# Reading a charged, proline-rich surface with a nanobody

How does a small binder hold a surface that is greasy and charged at once? The target is a DUF4326 domain-containing protein from Hyphomicrobiales, and the site studied here poses that problem. Its loops are rich in proline and carry an exposed tryptophan, its helices offer small and oily side chains, and positive charges are scattered among them, with an acidic residue nearby. A binder needs flat, nonpolar groups for the first part and well-placed charges for the second.

Target sequence: MNDAPRPVRLRLSRAKGFNLQECARSVNGLPAVNCARPGPFGNPFVIGEKPAWPFTEFTPKRVETAEEAVALFRRALVKRAATNDASIDAIVSLRGKNLACWCAMGEPCHADVLLELANLPICEEVAP

The binder is a nanobody, a single antibody domain that reaches its target mostly through three loops, CDR1 to CDR3.

Starting binder sequence: EVQLVESGGGLVQAGGSLRLSCVASGIDISDHELAWYRQPPGNERDWVATIRYEKTEYADSVKGRFTVSRDNAKNTLYLQMNSLEPEDTATYYCWDWFMFIWGQGTLVTVSS

Computed backbone of the complex, before any changes:
Amino acid sequence: MNDAPRPVRLRLSRAKGFNLQECARSVNGLPAVNCARPGPFGNPFVIGEKPAWPFTEFTPKRVETAEEAVALFRRALVKRAATNDASIDAIVSLRGKNLACWCAMGEPCHADVLLELANLPICEEVAP
Amino acid sequence: EVQLVESGGGLVQAGGSLRLSCVASGIDISDHELAWYRQPPGNERDWVATIRYEKTEYADSVKGRFTVSRDNAKNTLYLQMNSLEPEDTATYYCWDWFMFIWGQGTLVTVSS
């Protein structure tokens, strides 16, 4: 059986000896990307802080919940992708890779948004 | 045509200072989450500092020595690096989270 493995969300650990790439290899053989802050794929919408672009035209209010932080992250990615091809390339670069964050499995996590968007079917975009 | 261009790198003796610039073109970065990363020779890119709408954050290894700032009128991100050590030798890159773009980098070499 040679079905391609499905990329999954992984949880980072502070346990002594934890290695993300070894964890990813043991789960499904795919490489992994750390999507936690600080890092280029981290969620810039932080609980307790006011959101910035693309939401600066709203009356500023602080992010209150993890669900809200993830919803803002999704909205920003969608708006960015509509206006910038380089942003699409960055998301596509995550295709086929496990994505990791500190968030507990089952809790709202921006890495789940990245996992979804990176692995969408794109055959219309590939064909001339 | 959106791009980030770093400058200000060079050779400096340990204990010295440098100020790096990252000039954005094609987009207004005044409200963006921006960051500095560095890649030591033969190593992976490491996070250095982030500036968000209301906050700055620093890697432990540079805290107290480096300061990230921006000048919205010049559409420019800065990194002031003081008390430089040979371990700070790296190519420094700026990163714009909202655009998911890197600059091309500027080399900093700190000699003992």
């Amino acid at each position: 059986m040679n079905d391609a493995p499905r990329p999954v969300r992984l949880r980072l650990s502070r346990a002594k000896g934890f290695n993300l790439q070894e964890c990813a290899r043991s789960v499904n053989g795919l490489p992994a990307v750390n999507c936690a802050r600080p890092g280029p794929f981290g969620n810039p919408f932080v609980i307790g802080e006011k959101p910035a672009w693309p939401f600066t035209e709203f009356t500023p209010k602080r992010v209150e919940t993890a669900e809200e932080a993830v919803a803002l992250f999704r909205r920003a990615l969608v708006k960015r992708a509509a206006t910038n091809d380089a942003s699409i390339d960055a998301i596509v670069s995550l295709r086929g890779k496990n994505l990791a964050c500190w968030c507990a499995m089952g809790e709202p996590c921006h890495a789940d948004v990245l996992l979804e968007l990176a692995n969408l079917p794109i055959c219309e975009e590939v064909a001339p | 045509e959106v791009q980030l261009v770093e400058s200000g790198g060079g050779l400096v003796q340990a204990g010295g200072s440098l100020r790096l610039s990252c000039v954005a073109s094609g987009i207004d970065i005044s409200d963006h989450e921006l960051a500095w990363y560095r890649q030591p020779p033969g190593n992976e890119r490491d996070w250095v500092a982030t500036i968000r709408y209301e906050k700055t954050e620093y890697a432990d290894s540079v805290k107290g020595r480096f300061t990230v700032s921006r000048d919205n009128a010049k559409n420019t991100l800065y990194l002031q690096m003081n008390s430089l050590e040979p371990e700070d030798t790296a190519t420094y890159y700026c990163w714009d989270w909202f655009m998911f773009i890197w600059g091309q980098g500027t080399l900093v070499t700190v000699s003992s």

Residues are numbered sequentially along each chain shown, not by an antibody scheme. The structures are computed, and every verdict on binding derives from a predicted interface score, not from a measurement. In each mutant, one mutation is made in the parent sequence, meaning the best design so far.

## 1. R52K in CDR2

Arg52 sits in the binder's second loop. What happens when R52K swaps it for lysine, a different side chain with the same positive charge?

Result: the modelled interaction keeps about the same strength, so the parent sequence stays. Arg52 forms a salt bridge with the target's Glu49 while sitting near the like-charged Arg37 of the target. Lys52 keeps the bridge to Glu49. Retained charge probably explains the near tie, although contacts also shift elsewhere: binder Trp97, for example, loses a hydrogen bond to the target's Gly42 backbone.

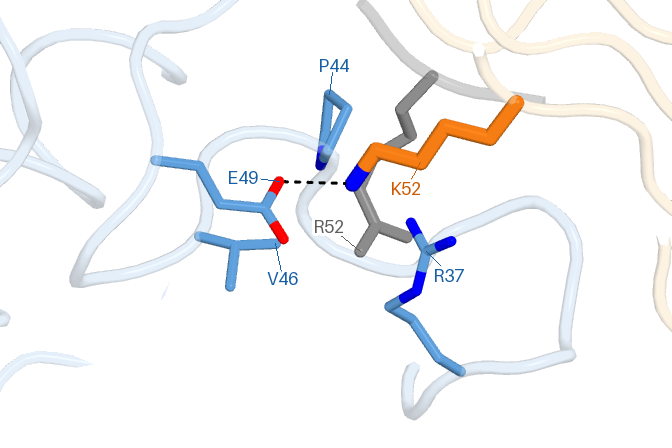
R52K in close-up, with the old side chain gray, the new one orange and target residues Arg37, Pro44, Val46 and Glu49 blue. In every panel, a dashed line is a polar contact in that particular model; a bond that most other predictions lack is treated as absent in the text.

## 2. R52F in CDR2

Can an aromatic ring do the job at the same position? R52F replaces the charged Arg52 with phenylalanine.

Result: the modelled interaction gets far weaker, and the parent sequence is kept. Arg52 pairs with the target's Glu49, and phenylalanine has no charge with which to do so. That loss is a likely cause, but the model does not place this mutant reliably, so its new contacts cannot be read.

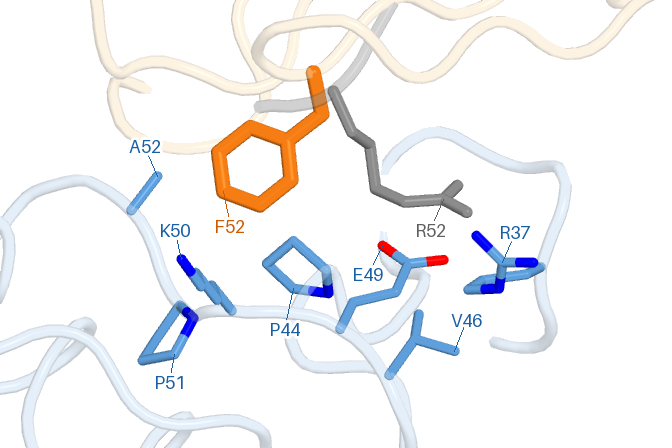
R52F laid onto the earlier design's pose, with target residues Arg37, Pro44, Val46, Glu49, Lys50, Pro51 and Ala52.

## 3. F100R in CDR3

Phe100 lies in the binder's third loop. How does the site take F100R, which puts a long, positively charged side chain there?

Result: a large drop in affinity is expected, and the parent sequence stands. Phe100 rests among the target's Phe41, Leu77, Arg80, Ser87, Ala90 and Ile91, a mostly nonpolar pocket with one positive charge. Arginine probably suits neither the oily neighbors nor Arg80. No trustworthy placement emerges for the mutant, so this remains an inference from the old contacts.

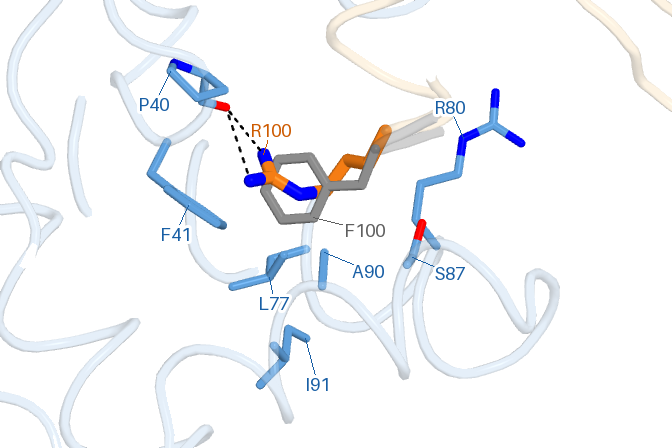
F100R in close-up, with target residues Pro40, Phe41, Leu77, Arg80, Ser87, Ala90 and Ile91.

## 4. F98D in CDR3

Two positions earlier in the same loop is Phe98. Could F98D, which installs a small acidic side chain, make use of the positive charges around the site?

Result: the modelled interaction becomes much weaker; the parent sequence remains. Phe98 lies against the target's Trp53 and Pro54, and its backbone hydrogen-bonds to Arg80. Aspartate offers charge but no ring to cover Trp53 and Pro54, which is a plausible reason for the loss. The mutant's own pose is too uncertain to show more.

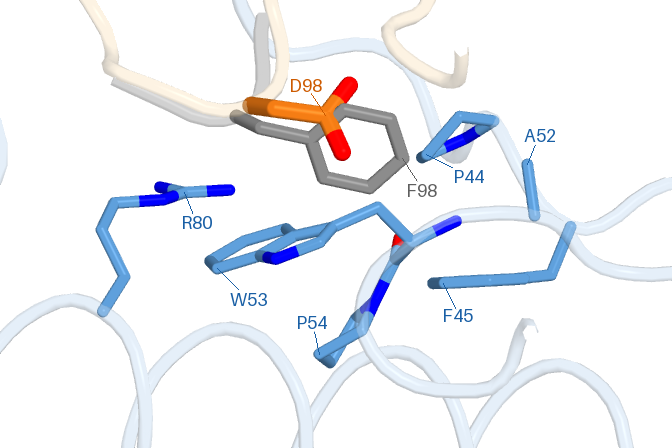
F98D laid onto the earlier design's pose, with target residues Pro44, Phe45, Ala52, Trp53, Pro54 and Arg80.

## 5. E54R in CDR2

Glu54 is an acidic residue in the second loop. What follows when E54R reverses its charge?

Result: the mutation is expected to reduce affinity, plainly though not drastically, so it is not carried forward. Glu54 lies against the target's Lys50 and forms a salt bridge with its Arg62. Arg54 makes no lasting contact with the target, probably because two positive partners now face a positive side chain. Binder Trp97 also loses contacts with the target's Phe73 and Ala76.

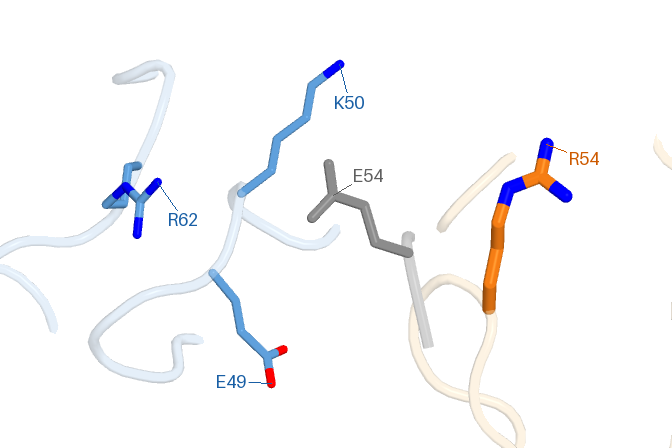
E54R in close-up, with target residues Glu49, Lys50 and Arg62.

## 6. R52W in CDR2

Back at position 52, does a bigger aromatic group change the picture? R52W replaces arginine with tryptophan.

Result: the predicted interaction weakens severely, and the parent sequence holds its place. As with phenylalanine, tryptophan cannot supply the positive charge that Arg52 offers to the target's Glu49. That shared lack fits both results. Here too the model settles on no dependable pose, so what Trp52 would touch is unknown.

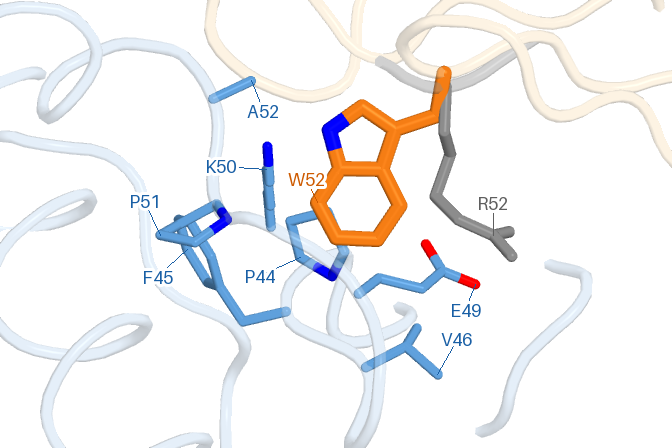
R52W laid onto the earlier design's pose, with target residues Pro44, Phe45, Val46, Glu49, Lys50, Pro51 and Ala52.

## 7. F98E in CDR3

Glutamate is longer than aspartate by one carbon. Does that extra reach matter when F98E is made in the third loop?

Result: affinity is expected to fall steeply, leaving the parent sequence unchanged. The contacts at stake are those of Phe98 with the target's Trp53 and Pro54. Glutamate, like aspartate, is charged and lacks a ring, so it probably makes a poor substitute against these nonpolar groups. Its placement in the model is not reliable enough to test that idea.

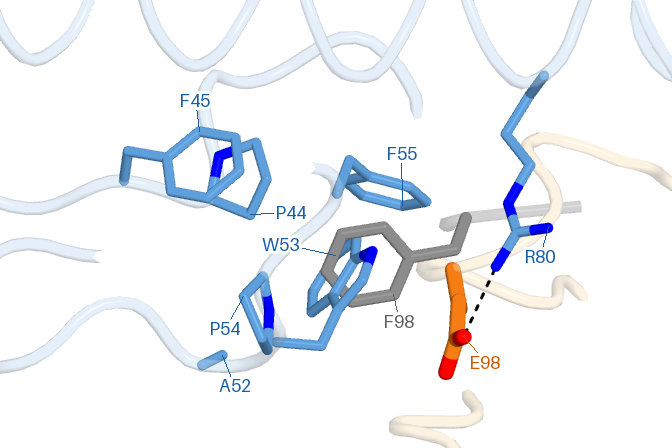
F98E in close-up, with target residues Pro44, Phe45, Ala52, Trp53, Pro54, Phe55 and Arg80.

## 8. I101V in CDR3

Ile101 sits near the end of the third loop. What does I101V do by trimming this oily side chain by one carbon?

Result: the modelled interaction gets stronger, and I101V joins the parent sequence. Ile101 makes only marginal contact with the target's Ala86, and Val101 makes no lasting contact at all. Elsewhere, binder Tyr37 gains a hydrogen bond to the target's Gly39 backbone. These changes are too small to account for the gain with any confidence.

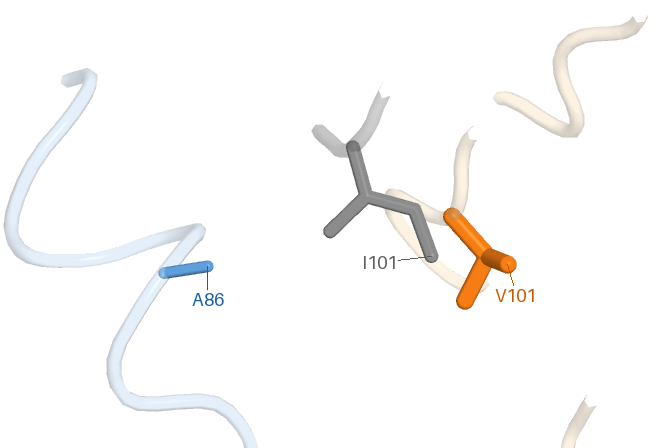
I101V in close-up, with target residue Ala86.

## 9. E57L in CDR2

Glu57 is another acidic residue in the second loop. Can the binder do without its charge if E57L puts an oily side chain there?

Result: a sharp loss of affinity is predicted, and the parent sequence, now with Val101, stays. Glu57 forms a salt bridge with the target's Arg37. Leu57 cannot pair with that charge and finds no steady contact of its own. Binder Lys55 gains a salt bridge with the target's Glu49, but this evidently does not compensate in the model.

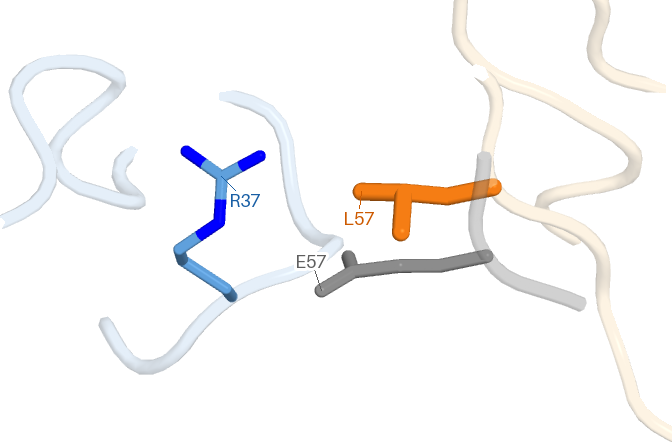
E57L in close-up, with target residue Arg37.

## 10. F98M in CDR3

Methionine is nonpolar and flexible but has no ring. Is F98M a fair exchange for phenylalanine?

Result: the modelled interaction is far weaker, so the mutation is dropped. Phe98 touches the target's Pro54 in this parent sequence. Met98 touches more: Pro44, Ala52, Trp53, Pro54 and Phe55. Yet the whole pose shifts, and the binder's Glu54 and Glu57 lose their salt bridges to the target's Arg62 and Arg37. More contacts at one position, then, need not mean a better predicted interface.

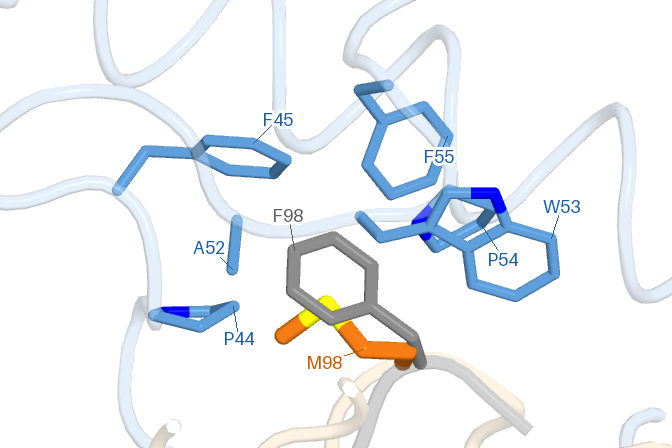
F98M in close-up, with target residues Pro44, Phe45, Ala52, Trp53, Pro54 and Phe55.

## 11. E57Y in CDR2

Would a polar aromatic residue serve at position 57? E57Y exchanges the acid for tyrosine.

Result: affinity is expected to drop heavily, and the parent sequence is retained. The salt bridge between Glu57 and the target's Arg37 needs a negative charge, which tyrosine does not normally carry. Leucine shares that shortcoming, so lost charge is a reasonable explanation for both. No firm pose is available for the tyrosine mutant.

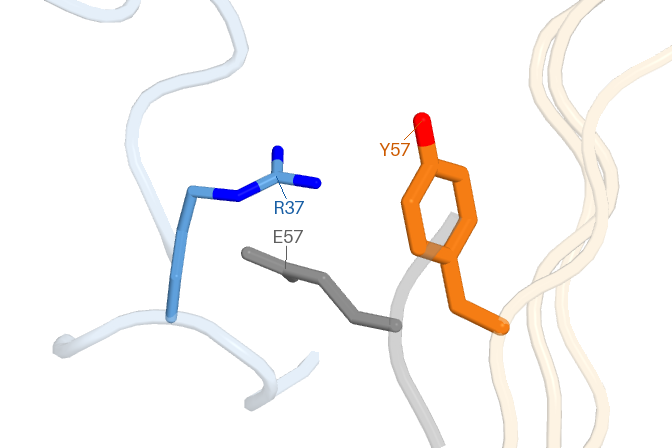
E57Y in close-up, with target residue Arg37.

## 12. W97Y in CDR3

Trp97 is a large aromatic residue in the third loop. How much of its role survives in W97Y, where a smaller aromatic takes over?

Result: the modelled interaction weakens greatly, and the parent sequence goes on unaltered. Trp97 reaches the target's Pro44, Phe73 and Ala76, with hydrogen bonds to the Gly42 backbone and, through its own backbone, to Arg80. Tyr97 touches only Pro40 and Pro44 and hydrogen-bonds to the Pro38 backbone. The pose shifts as well. The smaller ring probably fills the site less fully.

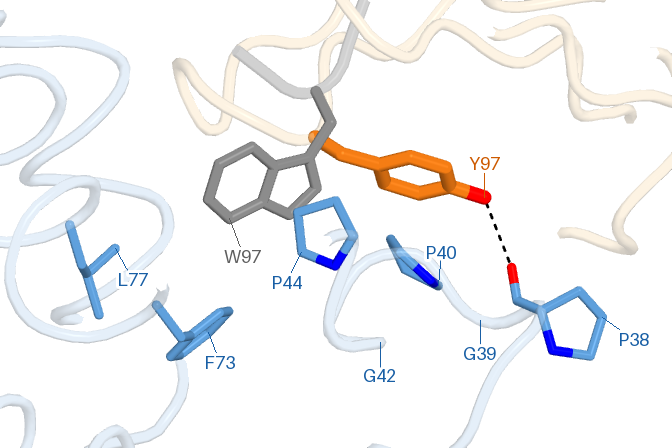
W97Y in close-up, with target residues Pro38, Gly39, Pro40, Gly42, Pro44, Phe73 and Leu77.

## 13. F100L in CDR3

Position 100 returns with a gentler change. Does F100L, which stays oily but gives up the ring, keep the contact?

Result: a plain decrease in affinity is predicted, and the parent sequence stays. Phe100 lies against the target's Arg80, Ser87 and Ala90; Leu100 meets Leu77, Arg80 and Ile91 instead. Leucine remains nonpolar but lacks the flat ring, a possible reason for the loss. Binder Trp97 also gives up its hydrogen bond to the Gly42 backbone and its contact with Phe73.

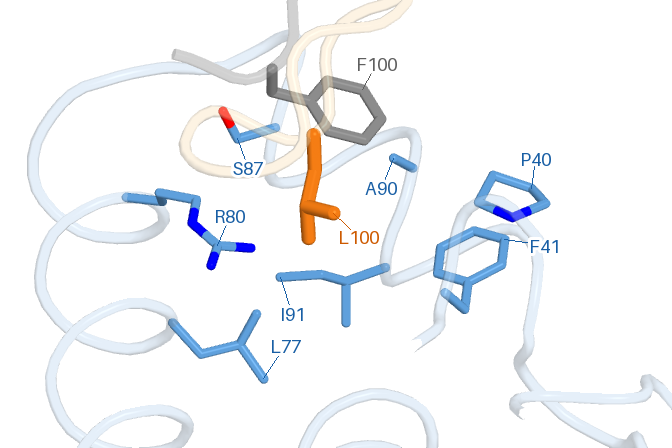
F100L in close-up, with target residues Pro40, Phe41, Leu77, Arg80, Ser87, Ala90 and Ile91.

## 14. S30Y in CDR1

Ser30 lies in the first loop and is small and polar. What does S30Y bring by adding a large aromatic side chain?

Result: the mutation is expected to enhance affinity, and S30Y enters the parent sequence beside I101V. Neither Ser30 nor Tyr30 holds a steady contact with the target. The gains lie elsewhere in the binder: Asp31 meets the target's Trp53, Phe98 meets Ala76, and Tyr53 hydrogen-bonds to the Pro51 backbone. How Tyr30 would bring these about is not shown.

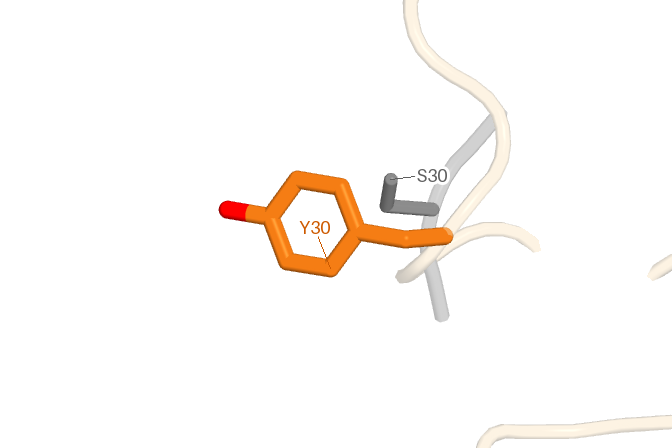
S30Y in close-up, with no target residue close enough to be drawn.

## 15. F98D in CDR3

The parent sequence has changed since aspartate was first placed at position 98. Does F98D fare differently in the new setting?

Result: once more the modelled interaction gets much weaker, and the parent sequence stands. Phe98 now lies against the target's Trp53, Pro54, Ala76, Lys79 and Arg80. Two of those are positive, yet an acidic side chain still does badly, probably because it cannot replace the ring's nonpolar surface. Its pose is again unreliable.

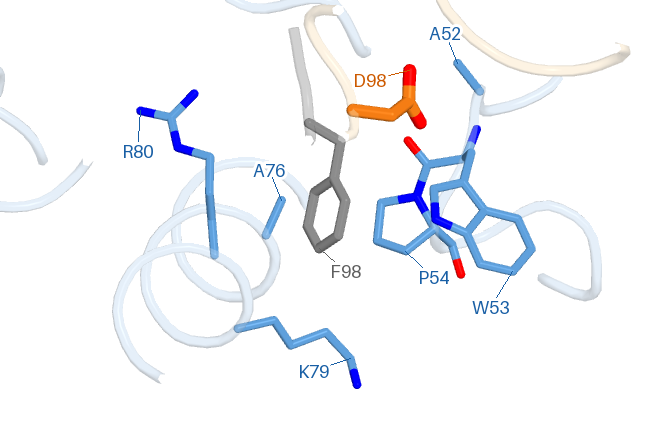
F98D laid onto the earlier design's pose, with target residues Ala52, Trp53, Pro54, Ala76, Lys79 and Arg80.

## 16. F98L in CDR3

Is being nonpolar enough at position 98? F98L tests a compact, oily side chain without a ring.

Result: affinity is predicted to fall by a wide margin, so F98L is left out. Leu98 touches the target's Pro44, Phe45 and Ala52, giving up Phe98's contacts with Trp53, Pro54, Ala76 and Lys79. With methionine also failing in the model, the missing aromatic ring is the likeliest common thread. Binder Trp97 loses its hydrogen bond to the Gly42 backbone too.

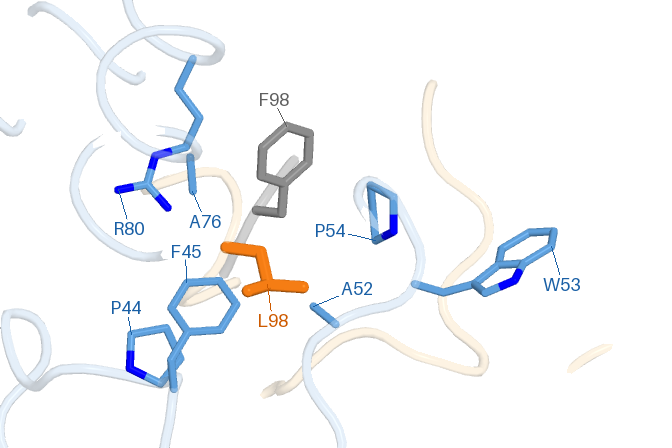
F98L in close-up, with target residues Pro44, Phe45, Ala52, Trp53, Pro54, Ala76 and Arg80.

## 17. E33H in CDR1

Glu33 is an acidic residue in the first loop. Can histidine, a ring that is neutral or positive, stand in for it in E33H?

Result: the modelled interaction becomes far weaker, and the parent sequence is kept. Glu33 forms a salt bridge with the target's Arg37 and touches Pro44. His33 still touches Pro44 but loses the bridge, since it has no negative charge to offer. That is the probable cause, though Trp97's hydrogen bond to the Gly42 backbone disappears as well.

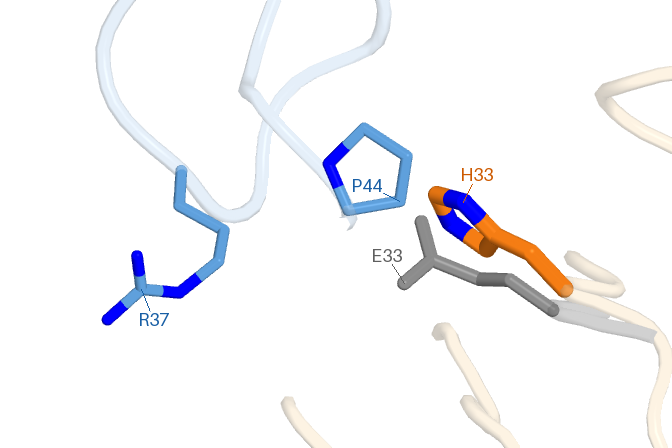
E33H in close-up, with target residues Arg37 and Pro44.

## 18. F100L in CDR3

With Tyr30 in place, F100L can be asked again. Does the updated parent sequence tolerate leucine any better?

Result: no, a plain reduction in affinity is still expected, and the parent sequence remains. Phe100 lies against the target's Arg80, Ala86, Ser87 and Ala90, while Leu100 touches only Leu77 and Ile91. The smaller, ringless side chain may cover less of this patch. The pose also shifts, so the change at position 100 is not the only difference.

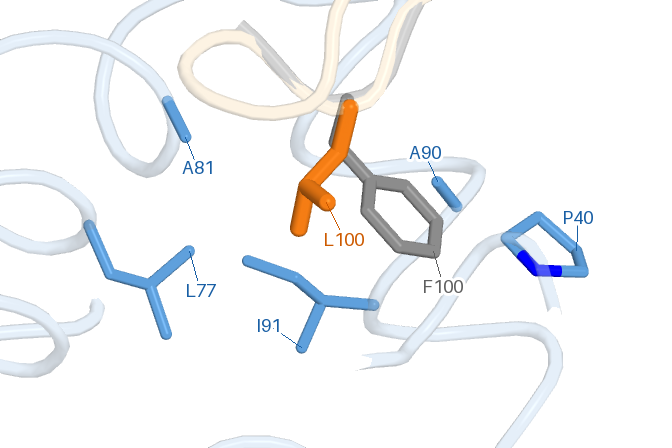
F100L in close-up, the old binder laid onto the new pose, with target residues Pro40, Leu77, Ala81, Ala90 and Ile91.

## The final sequence

The best design is the starting sequence with two mutations, I101V and S30Y. Its modelled interaction is far stronger than the starting one, and its interface is predicted with confidence.

Final binder sequence: EVQLVESGGGLVQAGGSLRLSCVASGIDIYDHELAWYRQPPGNERDWVATIRYEKTEYADSVKGRFTVSRDNAKNTLYLQMNSLEPEDTATYYCWDWFMFVWGQGTLVTVSS

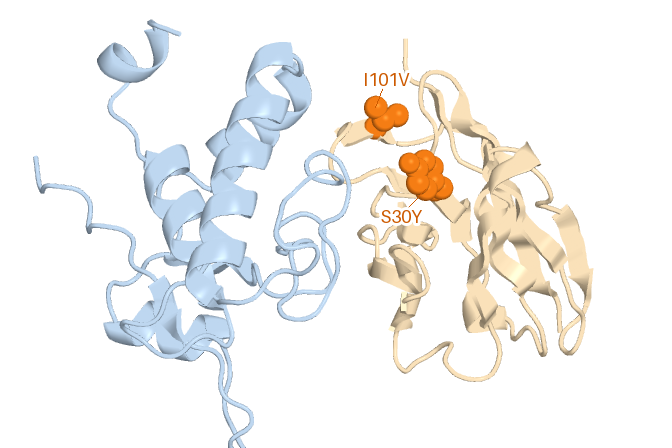
The whole final complex, with the target pale blue, the binder pale orange and the side chains that differ from the start shown as orange spheres.

## What this target wants from a binder

The predictions favor aromatic side chains at the center of the third loop. Position 98 wants phenylalanine, against the target's Trp53 and Pro54: aspartate, glutamate, methionine and leucine are all far worse there. Position 97 favors tryptophan over tyrosine, the only alternative tried. Position 100 also favors phenylalanine; leucine costs something in both settings, and arginine costs much more.

Around this core, charge has to match. Position 52 needs a positive side chain facing the target's Glu49, where lysine does about as well as arginine and the aromatics fail. Position 57 needs a negative one for Arg37, since neither leucine nor tyrosine replaces glutamate. Glutamate is likewise favored at position 33, also near Arg37, and at position 54, near Lys50 and Arg62, though each rests on a single mutant. The salt bridge from Glu54 to Arg62 is absent from the final model, so its share is less certain.

The two gains come from positions with little or no steady contact. Valine at 101 and tyrosine at 30 are each favored when tested alone, but the contacts do not say why. Edge positions therefore deserve testing even when a model shows them idle.

What to avoid is clearer: charge in place of the ring at 98 or 100, uncharged groups at 52 or 57, and the assumption that any oily side chain can replace an aromatic one. Whether these preferences hold in a real binding experiment remains unknown.